# Swapping Fv residues against an ArsR/SmtB family transcription factor

Target, an ArsR/SmtB family transcription factor from Pseudomonadota: MENEDAISALGALAQGTRLDTFRLLVRHEPDGLAAGDIVRQLDVPQNTLSAHLGILARAGLVRSARHSRSIIYRVDLDGLRALTLF

Starting Fv, with heavy (H:) and light (L:) chains each numbered sequentially: VH: EVQLQQSGPGLVKPSQTLSLTCAISGDSISNSDYAWNWIRQSPSRGLEWLGRTFYKKKWLNDYAVSVKSRITINPDTSKNQFSLQLNSVTPEDTAVYYCARIYDGDDDDDDDDDEDVWGQGTMVTVSS VL: QAVVTQPASVSGSPGQSITISCTGTSSDEAVMELVSWYQQHPGKAPKLIIYEVSKRPSGISYRFSGSKSGNTASLTISGLQAEDEANYYCSSQDAGLSFGGGTKVTVL

Co-folded model of the target and the binder:
């Protein structure tokens, strides 16, 4: 992991909702959560959460997958591992 | 065949609570494959999802941010129906209100056709 | 603040194909993986015509097809007929449902 990648990842976590979201997703490995699950558990506005999920995904900390008629969000374990080893 | 029949008053005074009911025939409200939604439509806002209730090991709710502080959606399993309560209404809440059954389950069978079922719509006017 | 945007109107002549776009506005592009399309004639409830981007419910004509490229979903109506004149809404799924502003289709 380059310094620029680490700065980007740390910057993505340097906001309360994004940190809470990331920690919640870590607790729900390996199953992950849908956006509605995150909204209900963190009591955050859904439009705000959508923006934060985008930031976390672009930073390589979160990934998503379609499962049936839901989008499931998980920690990007490769991204997390790279950051912890930096 | 699944049908949704709406009932409730079409005129509500400002500051009061808008109350609607959607009765289900041909399916159970506890069917975990579906969510039970309220959606409204007005010329100024178009289609606007308000929220839903659904059973997934327990009863859960999702509400749109715009109405979250004022809305309650309740299932009634004994009557096989679900309700909408919207508190503290203003003229901006004037709309046609729809209930709808929308698929929200796991799709293990690809050959099944999942169709929405919508109620007939209820025009609700908020006026003094 | 709409999660998805649509053109206000599209027109075509009978027998032509038309396409309606639905573009996501969220920084989370995953919300476009589960786009649905609804048809609504005046005075009636919306009717689901496409789900999961490209699937048709039973009873929906094969003239309706859906696709996605990047952050834009598309509804194509081939062999345009007078009965296709209606409003069309796309929807995306995040923590709930979000509807586009609707597209009026006019058959010339």
């Amino acid at each position: 992991m380059e310094n620029e990648d680490a700065i980007s990842a740390l910057g993505a976590l340097a906001q309360g909702t994004r940190l809470d979201t990331f920690r919640l997703l870590v607790r729900h490995e390996p199953d992950g959560l849908a956006a509605g699950d995150i909204v209900r558990q963190l009591d955050v506005p859904q439009n705000t959460l959508s923006a934060h999920l985008g930031i976390l995904a672009r930073a390589g900390l979160v990934r998503s997958a379609r499962h049936s008629r839901s989008i499931i969000y998980r920690v990007d374990l490769d991204g997390l591992r790279a950051l912890t080893l930096f | 065949e699944v049908q949704l029949q709406q009932s409730g008053p079409g005129l509500v005074k400002p500051s009061q609570t808008l109350s609607l009911t959607c009765a289900i025939s041909g399916d159970s409200i506890s069917n975990s494959d579906y969510a039970w939604n309220w959606i409204r439509q007005s010329p100024s806002r178009g289609l606007e999802w308000l929220g839903r209730t659904f059973y997934k090991k327990k009863w859960l709710n999702d509400y749109a941010v715009s109405v979250k502080s004022r809305i309650t959606i309740n299932p009634d399993t004994s009557k096989n129906q679900f309700s909408l309560q919207l508190n503290s209404v203003t003229p901006e809440d004037t709309a046609v209100y729809y209930c709808a059954r929308i698929y929200d389950g796991d799709d293990d069978d690809d050959d099944d056709d999942d169709e929405d079922v919508w109620g007939q719509g209820t025009m609700v006017t908020v006026s003094s | 603040q709409a999660v998805v945007t649509q053109p206000a109107s599209v027109s075509g002549s009978p027998g032509q194909s038309i396409t309606i776009s639905c573009t996501g506005t969220s920084s989370d592009e995953a919300v476009m993986e589960l786009v649905s399309w609804y048809q609504q004639h005046p005075g009636k409830a919306p009717k689901l015509i496409i789900y999961e981007v490209s699937k048709r419910p039973s009873g929906i004509s094969y003239r309706f097809s859906g696709s996605k490229s990047g952050n834009t979903a598309s509804l194509t109506i081939s062999g345009l007929q007078a009965e296709d004149e209606a409003n069309y809404y796309c929807s995306s799924q995040d923590a709930g449902l979000s509807f586009g502003g609707g597209t009026k289709v006019t058959v010339l």

All structures and changes in binding described here were predicted by computer, not measured.

## L: D to Y at position 94

Swapping D to Y at position 94, in CDR-L3, produced a mutant that ranked better. L:D94 had only grazed the target's A35 and Q46. L:Y94 packed against the target's A35, S50, I71 and Y73 and hydrogen-bonded to Y73. An aromatic ring probably suited this largely nonpolar patch better than a short, charged side chain. The mutant became the working design.

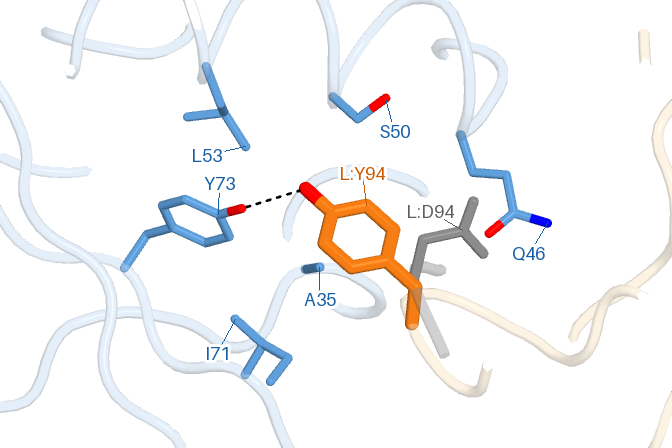
L: D to Y at position 94, with the old side chain in gray, the new one in orange, and target residues including A35, S50, I71 and Y73 in blue. Only one of the repeated predictions is pictured each time, with dashes for its possible hydrogen bonds; the text counts only contacts that most of the models share.

## H: Y to D at position 103

With Y to D at position 103, in CDR-H3, the mutant ranked worse and was dropped. H:Y103 had packed against the target's R69. H:D103 kept that contact and added a salt bridge, but H:G105 lost its backbone hydrogen bond to the target's S68. Since L:E52 already paired with R69, another acid may have been worth less than the ring.

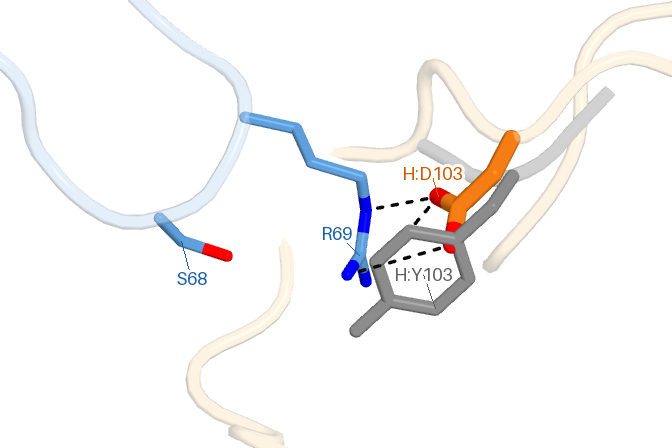
H: Y to D at position 103, beside target S68 and R69.

## L: L to V at position 34

The swap of L to V at position 34, in CDR-L1, left the ranking about the same. Both side chains packed on the target's R66, R69 and S70, and L:V34 also met I71. Polar contacts were traded nearby: R69 gained a salt bridge with H:D116 and lost one with L:E52. Either aliphatic residue seemed adequate, and the working design kept L:L34.

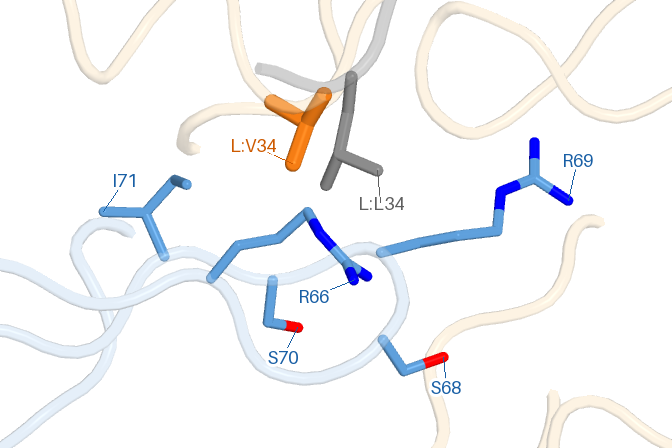
L: L to V at position 34, near target R66, R69, S70 and I71.

## L: S to E at position 27

S to E at position 27, in CDR-L1, ranked about level with the working design and was not kept. A salt bridge to the target's R58 replaced the hydrogen bond made by L:S27. Charged groups give up favorable contacts with water when they pair, which may have canceled any gain.

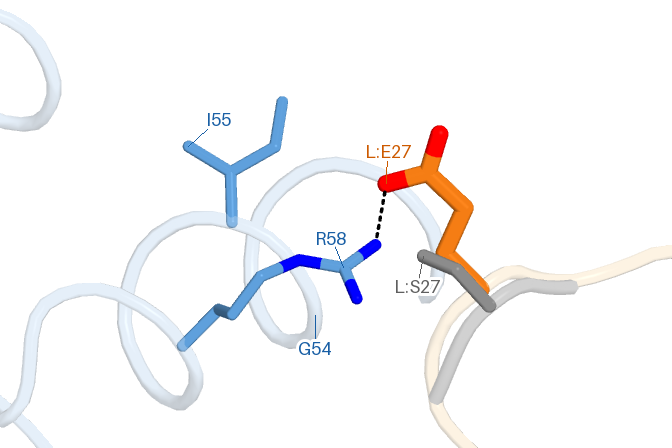
L: S to E at position 27, near target G54 and R58.

## L: A to L at position 95

The mutant carrying A to L at position 95, in CDR-L3, ranked far worse and was discarded. L:A95 had nestled against the target's A35, V39 and Q46, with a backbone hydrogen bond to Q46. L:L95 lost both that bond and the V39 contact. The larger side chain probably did not fit and displaced the loop.

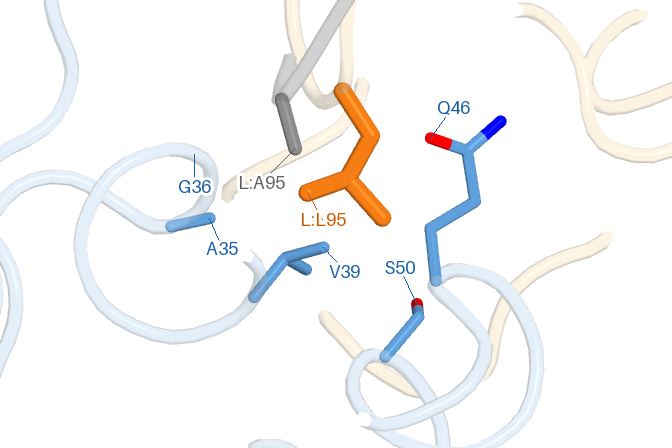
L: A to L at position 95, among target A35, V39 and Q46.

## L: S to Q at position 27

Swapping S to Q at position 27 hardly moved the ranking, so L:S27 stayed. L:Q27 merely brushed the target's R58 and made no hydrogen bond to it. A hydrogen bond, a salt bridge and a faint touch had all fared alike, suggesting that this contact mattered little.

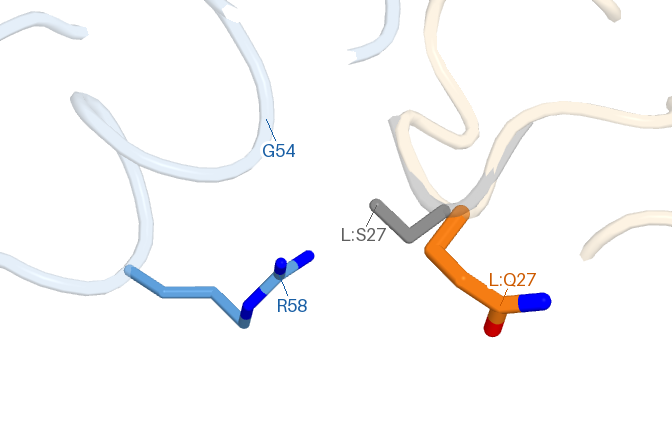
L: S to Q at position 27, near target G54 and R58.

## L: E to K at position 33

E to K at position 33, in CDR-L1, ranked worse and was set aside. L:K33 still packed on the target's I71 but lacked the backbone hydrogen bond that L:E33 had made to the target's R66. Reversing the charge beside an arginine may have nudged the loop away.

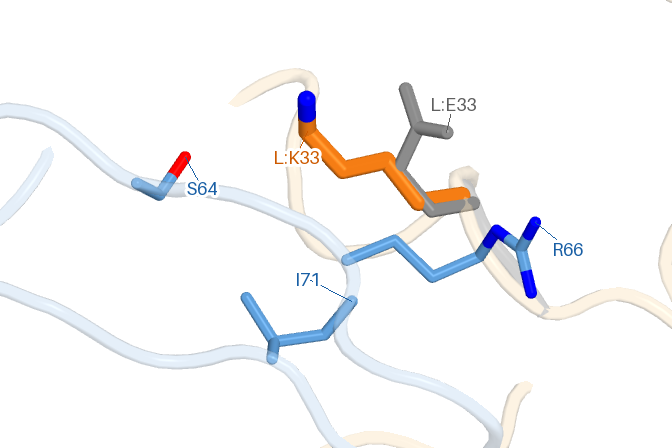
L: E to K at position 33, near target S64, R66 and I71.

## L: V to L at position 31

After V to L at position 31, in CDR-L1, the ranking was essentially unchanged. Both residues only skimmed the target's S50, so the extra carbon apparently had little to pack against. The working design retained L:V31.

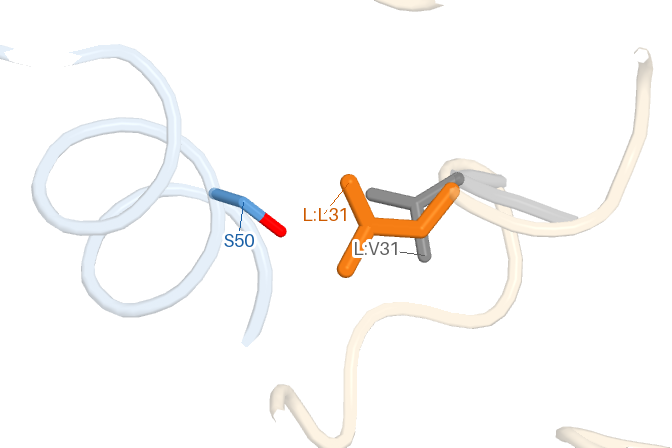
L: V to L at position 31, beside target S50.

## L: S to G at position 26

The mutant with S to G at position 26, in CDR-L1, ranked worse. L:S26 had hydrogen-bonded to the target's S50, which L:G26 scarcely reached. Losing the hydroxyl, and perhaps loosening the loop, seemed to outweigh new packing by L:D28 and L:V3. The serine stayed.

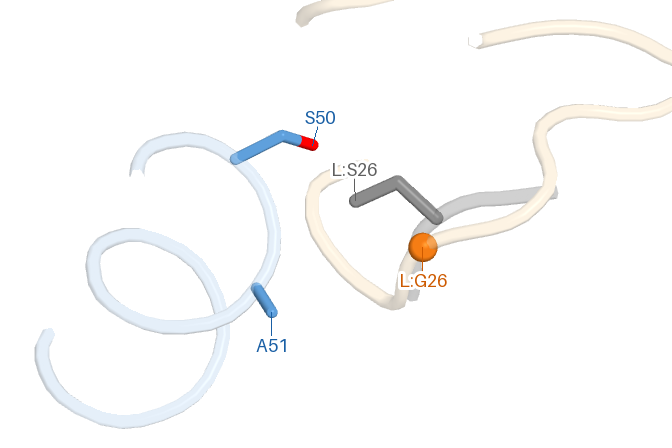
L: S to G at position 26, near target S50 and A51.

## H: D to Q at position 107 and L: A to L at position 95

Combining D to Q at heavy position 107, in CDR-H3, with A to L at light position 95 gave a mutant that ranked far worse. H:Q107 preserved the backbone hydrogen bond to the target's S68, while L:L95 again lost the V39 contact and the bond to Q46. The light-chain swap had done similar harm alone, so it probably explained the drop. Neither swap was kept.

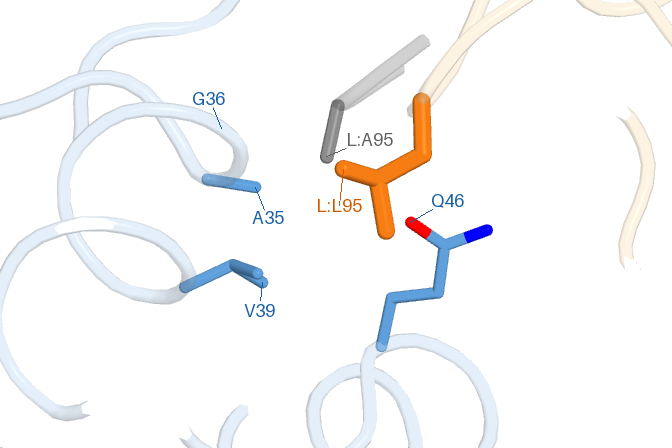
L: A to L at position 95 in the double mutant, among target A35, V39 and Q46.

## L: L to Y at position 34

L to Y at position 34 ranked worse, leaving the working design as it was. L:Y34 added hydrogen bonds to the target's R66 and the backbone of S68, and packed on S68 and I71. However, it left S70, and L:Q93 lost its bond to the backbone of the target's R69. The ring may have been too bulky for a site where leucine and valine both fitted.

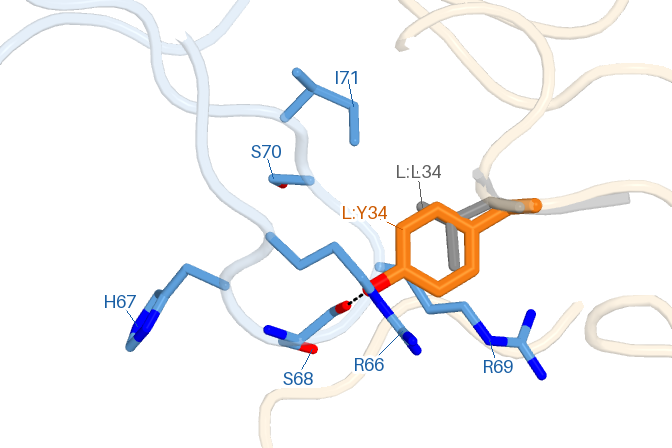
L: L to Y at position 34, against target residues R66 through I71.

## L: D to N at position 28 and L to V at position 34

Together, D to N at position 28 and L to V at position 34, both in CDR-L1, ranked better. L:N28 kept the aspartate's packing on the target's G54 and its hydrogen bond to Y73, while adding packing on S50 and a bond to that residue's backbone. L:V34 again reached I71.

The valine alone had made little difference, which pointed to the asparagine, although it was never tried separately. Its amide can donate a hydrogen bond to a backbone carbonyl, as a charged aspartate cannot. Both swaps entered the working design.

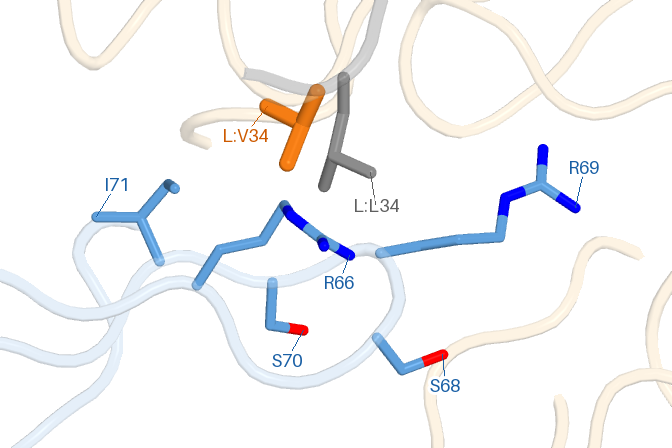
L: L to V at position 34 in the double mutant, near target R66, R69, S70 and I71.

## H: K to H at position 56 and L: V to S at position 34

The pairing of K to H at heavy position 56, in CDR-H2, with V to S at light position 34 ranked far worse and was rejected. Neither residue at H:56 touched the target consistently. L:S34 held on to the target's R69 but lost R66, S70 and I71, and L:S26 lost its bond to S50. Reduced nonpolar packing was a plausible cause, but neither swap was tested alone.

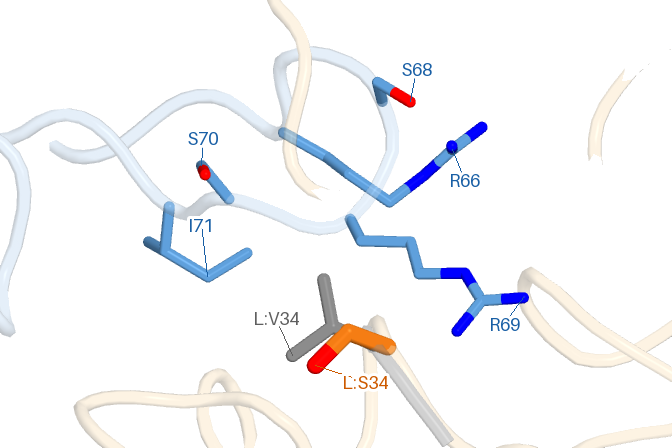
L: V to S at position 34 in the double mutant, near target R66, R69, S70 and I71.

## H: D to E at position 108

D to E at position 108, in CDR-H3, made no real difference to the ranking and was not adopted. H:D108 had hydrogen-bonded to the backbone of the target's S68, whereas H:E108 lay loosely beside R66, H67 and S68. That bond appeared dispensable.

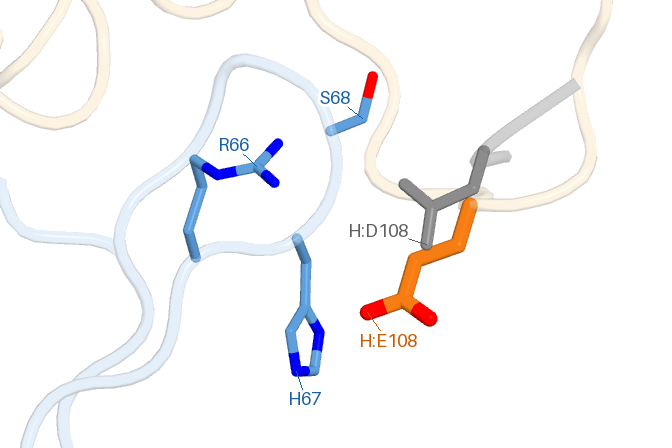
H: D to E at position 108, near target R66, H67 and S68.

## L: G to L at position 96

With G to L at position 96, in CDR-L3, the mutant ranked better. L:G96 had made no stable target contact. L:L96 packed on the target's Q46 and formed a backbone hydrogen bond to it, while L:Y94 gave up its own Q46 contact. Leucine probably added contact surface and steadied the loop. The swap joined the working design.

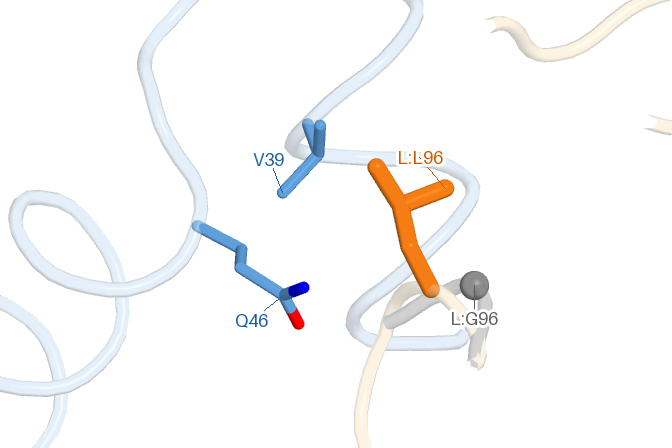
L: G to L at position 96, near target V39 and Q46.

## The final design and what the predictions favor

The best design carried L:N28, L:V34, L:Y94 and L:L96. It ranked far better than the start, and its interface was predicted with confidence.

Final sequence: VH: EVQLQQSGPGLVKPSQTLSLTCAISGDSISNSDYAWNWIRQSPSRGLEWLGRTFYKKKWLNDYAVSVKSRITINPDTSKNQFSLQLNSVTPEDTAVYYCARIYDGDDDDDDDDDEDVWGQGTMVTVSS VL: QAVVTQPASVSGSPGQSITISCTGTSSNEAVMEVVSWYQQHPGKAPKLIIYEVSKRPSGISYRFSGSKSGNTASLTISGLQAEDEANYYCSSQYALLSFGGGTKVTVL

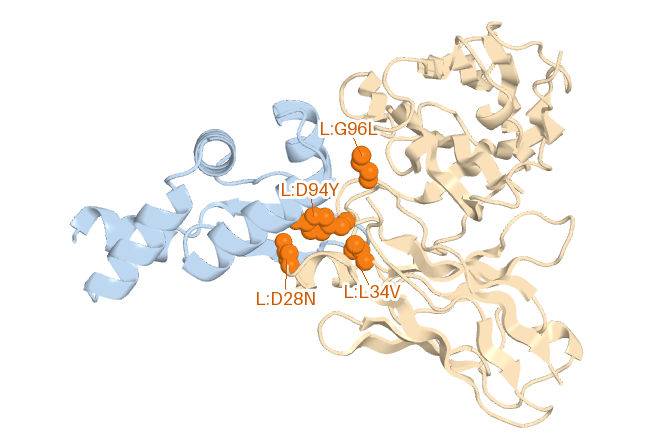
The final complex, with the target in pale blue, the binder in pale orange and the side chains that differ from the start as orange spheres.

The predictions favored an interface carried largely by CDR-L1 and CDR-L3. They preferred tyrosine at L:94 against the target's A35, S50, I71 and Y73, a small residue at L:95, and leucine over glycine at L:96 beside Q46. Near the target's S50, they favored serine at L:26 and probably a neutral amide at L:28.

Around the target's R66 and R69, the preference was for leucine or valine at L:34 and tyrosine at H:103. Salt bridges remained in the final model, including H:D62 with the target's R40 and H:K68 with its D43, but swaps that introduced one directly did not improve predicted binding. L:27, L:31 and H:108 tolerated the swaps tried.

The predictions argued against extra bulk at L:95, glycine at L:26, lysine at L:33, aspartate at H:103, and tyrosine or possibly serine at L:34.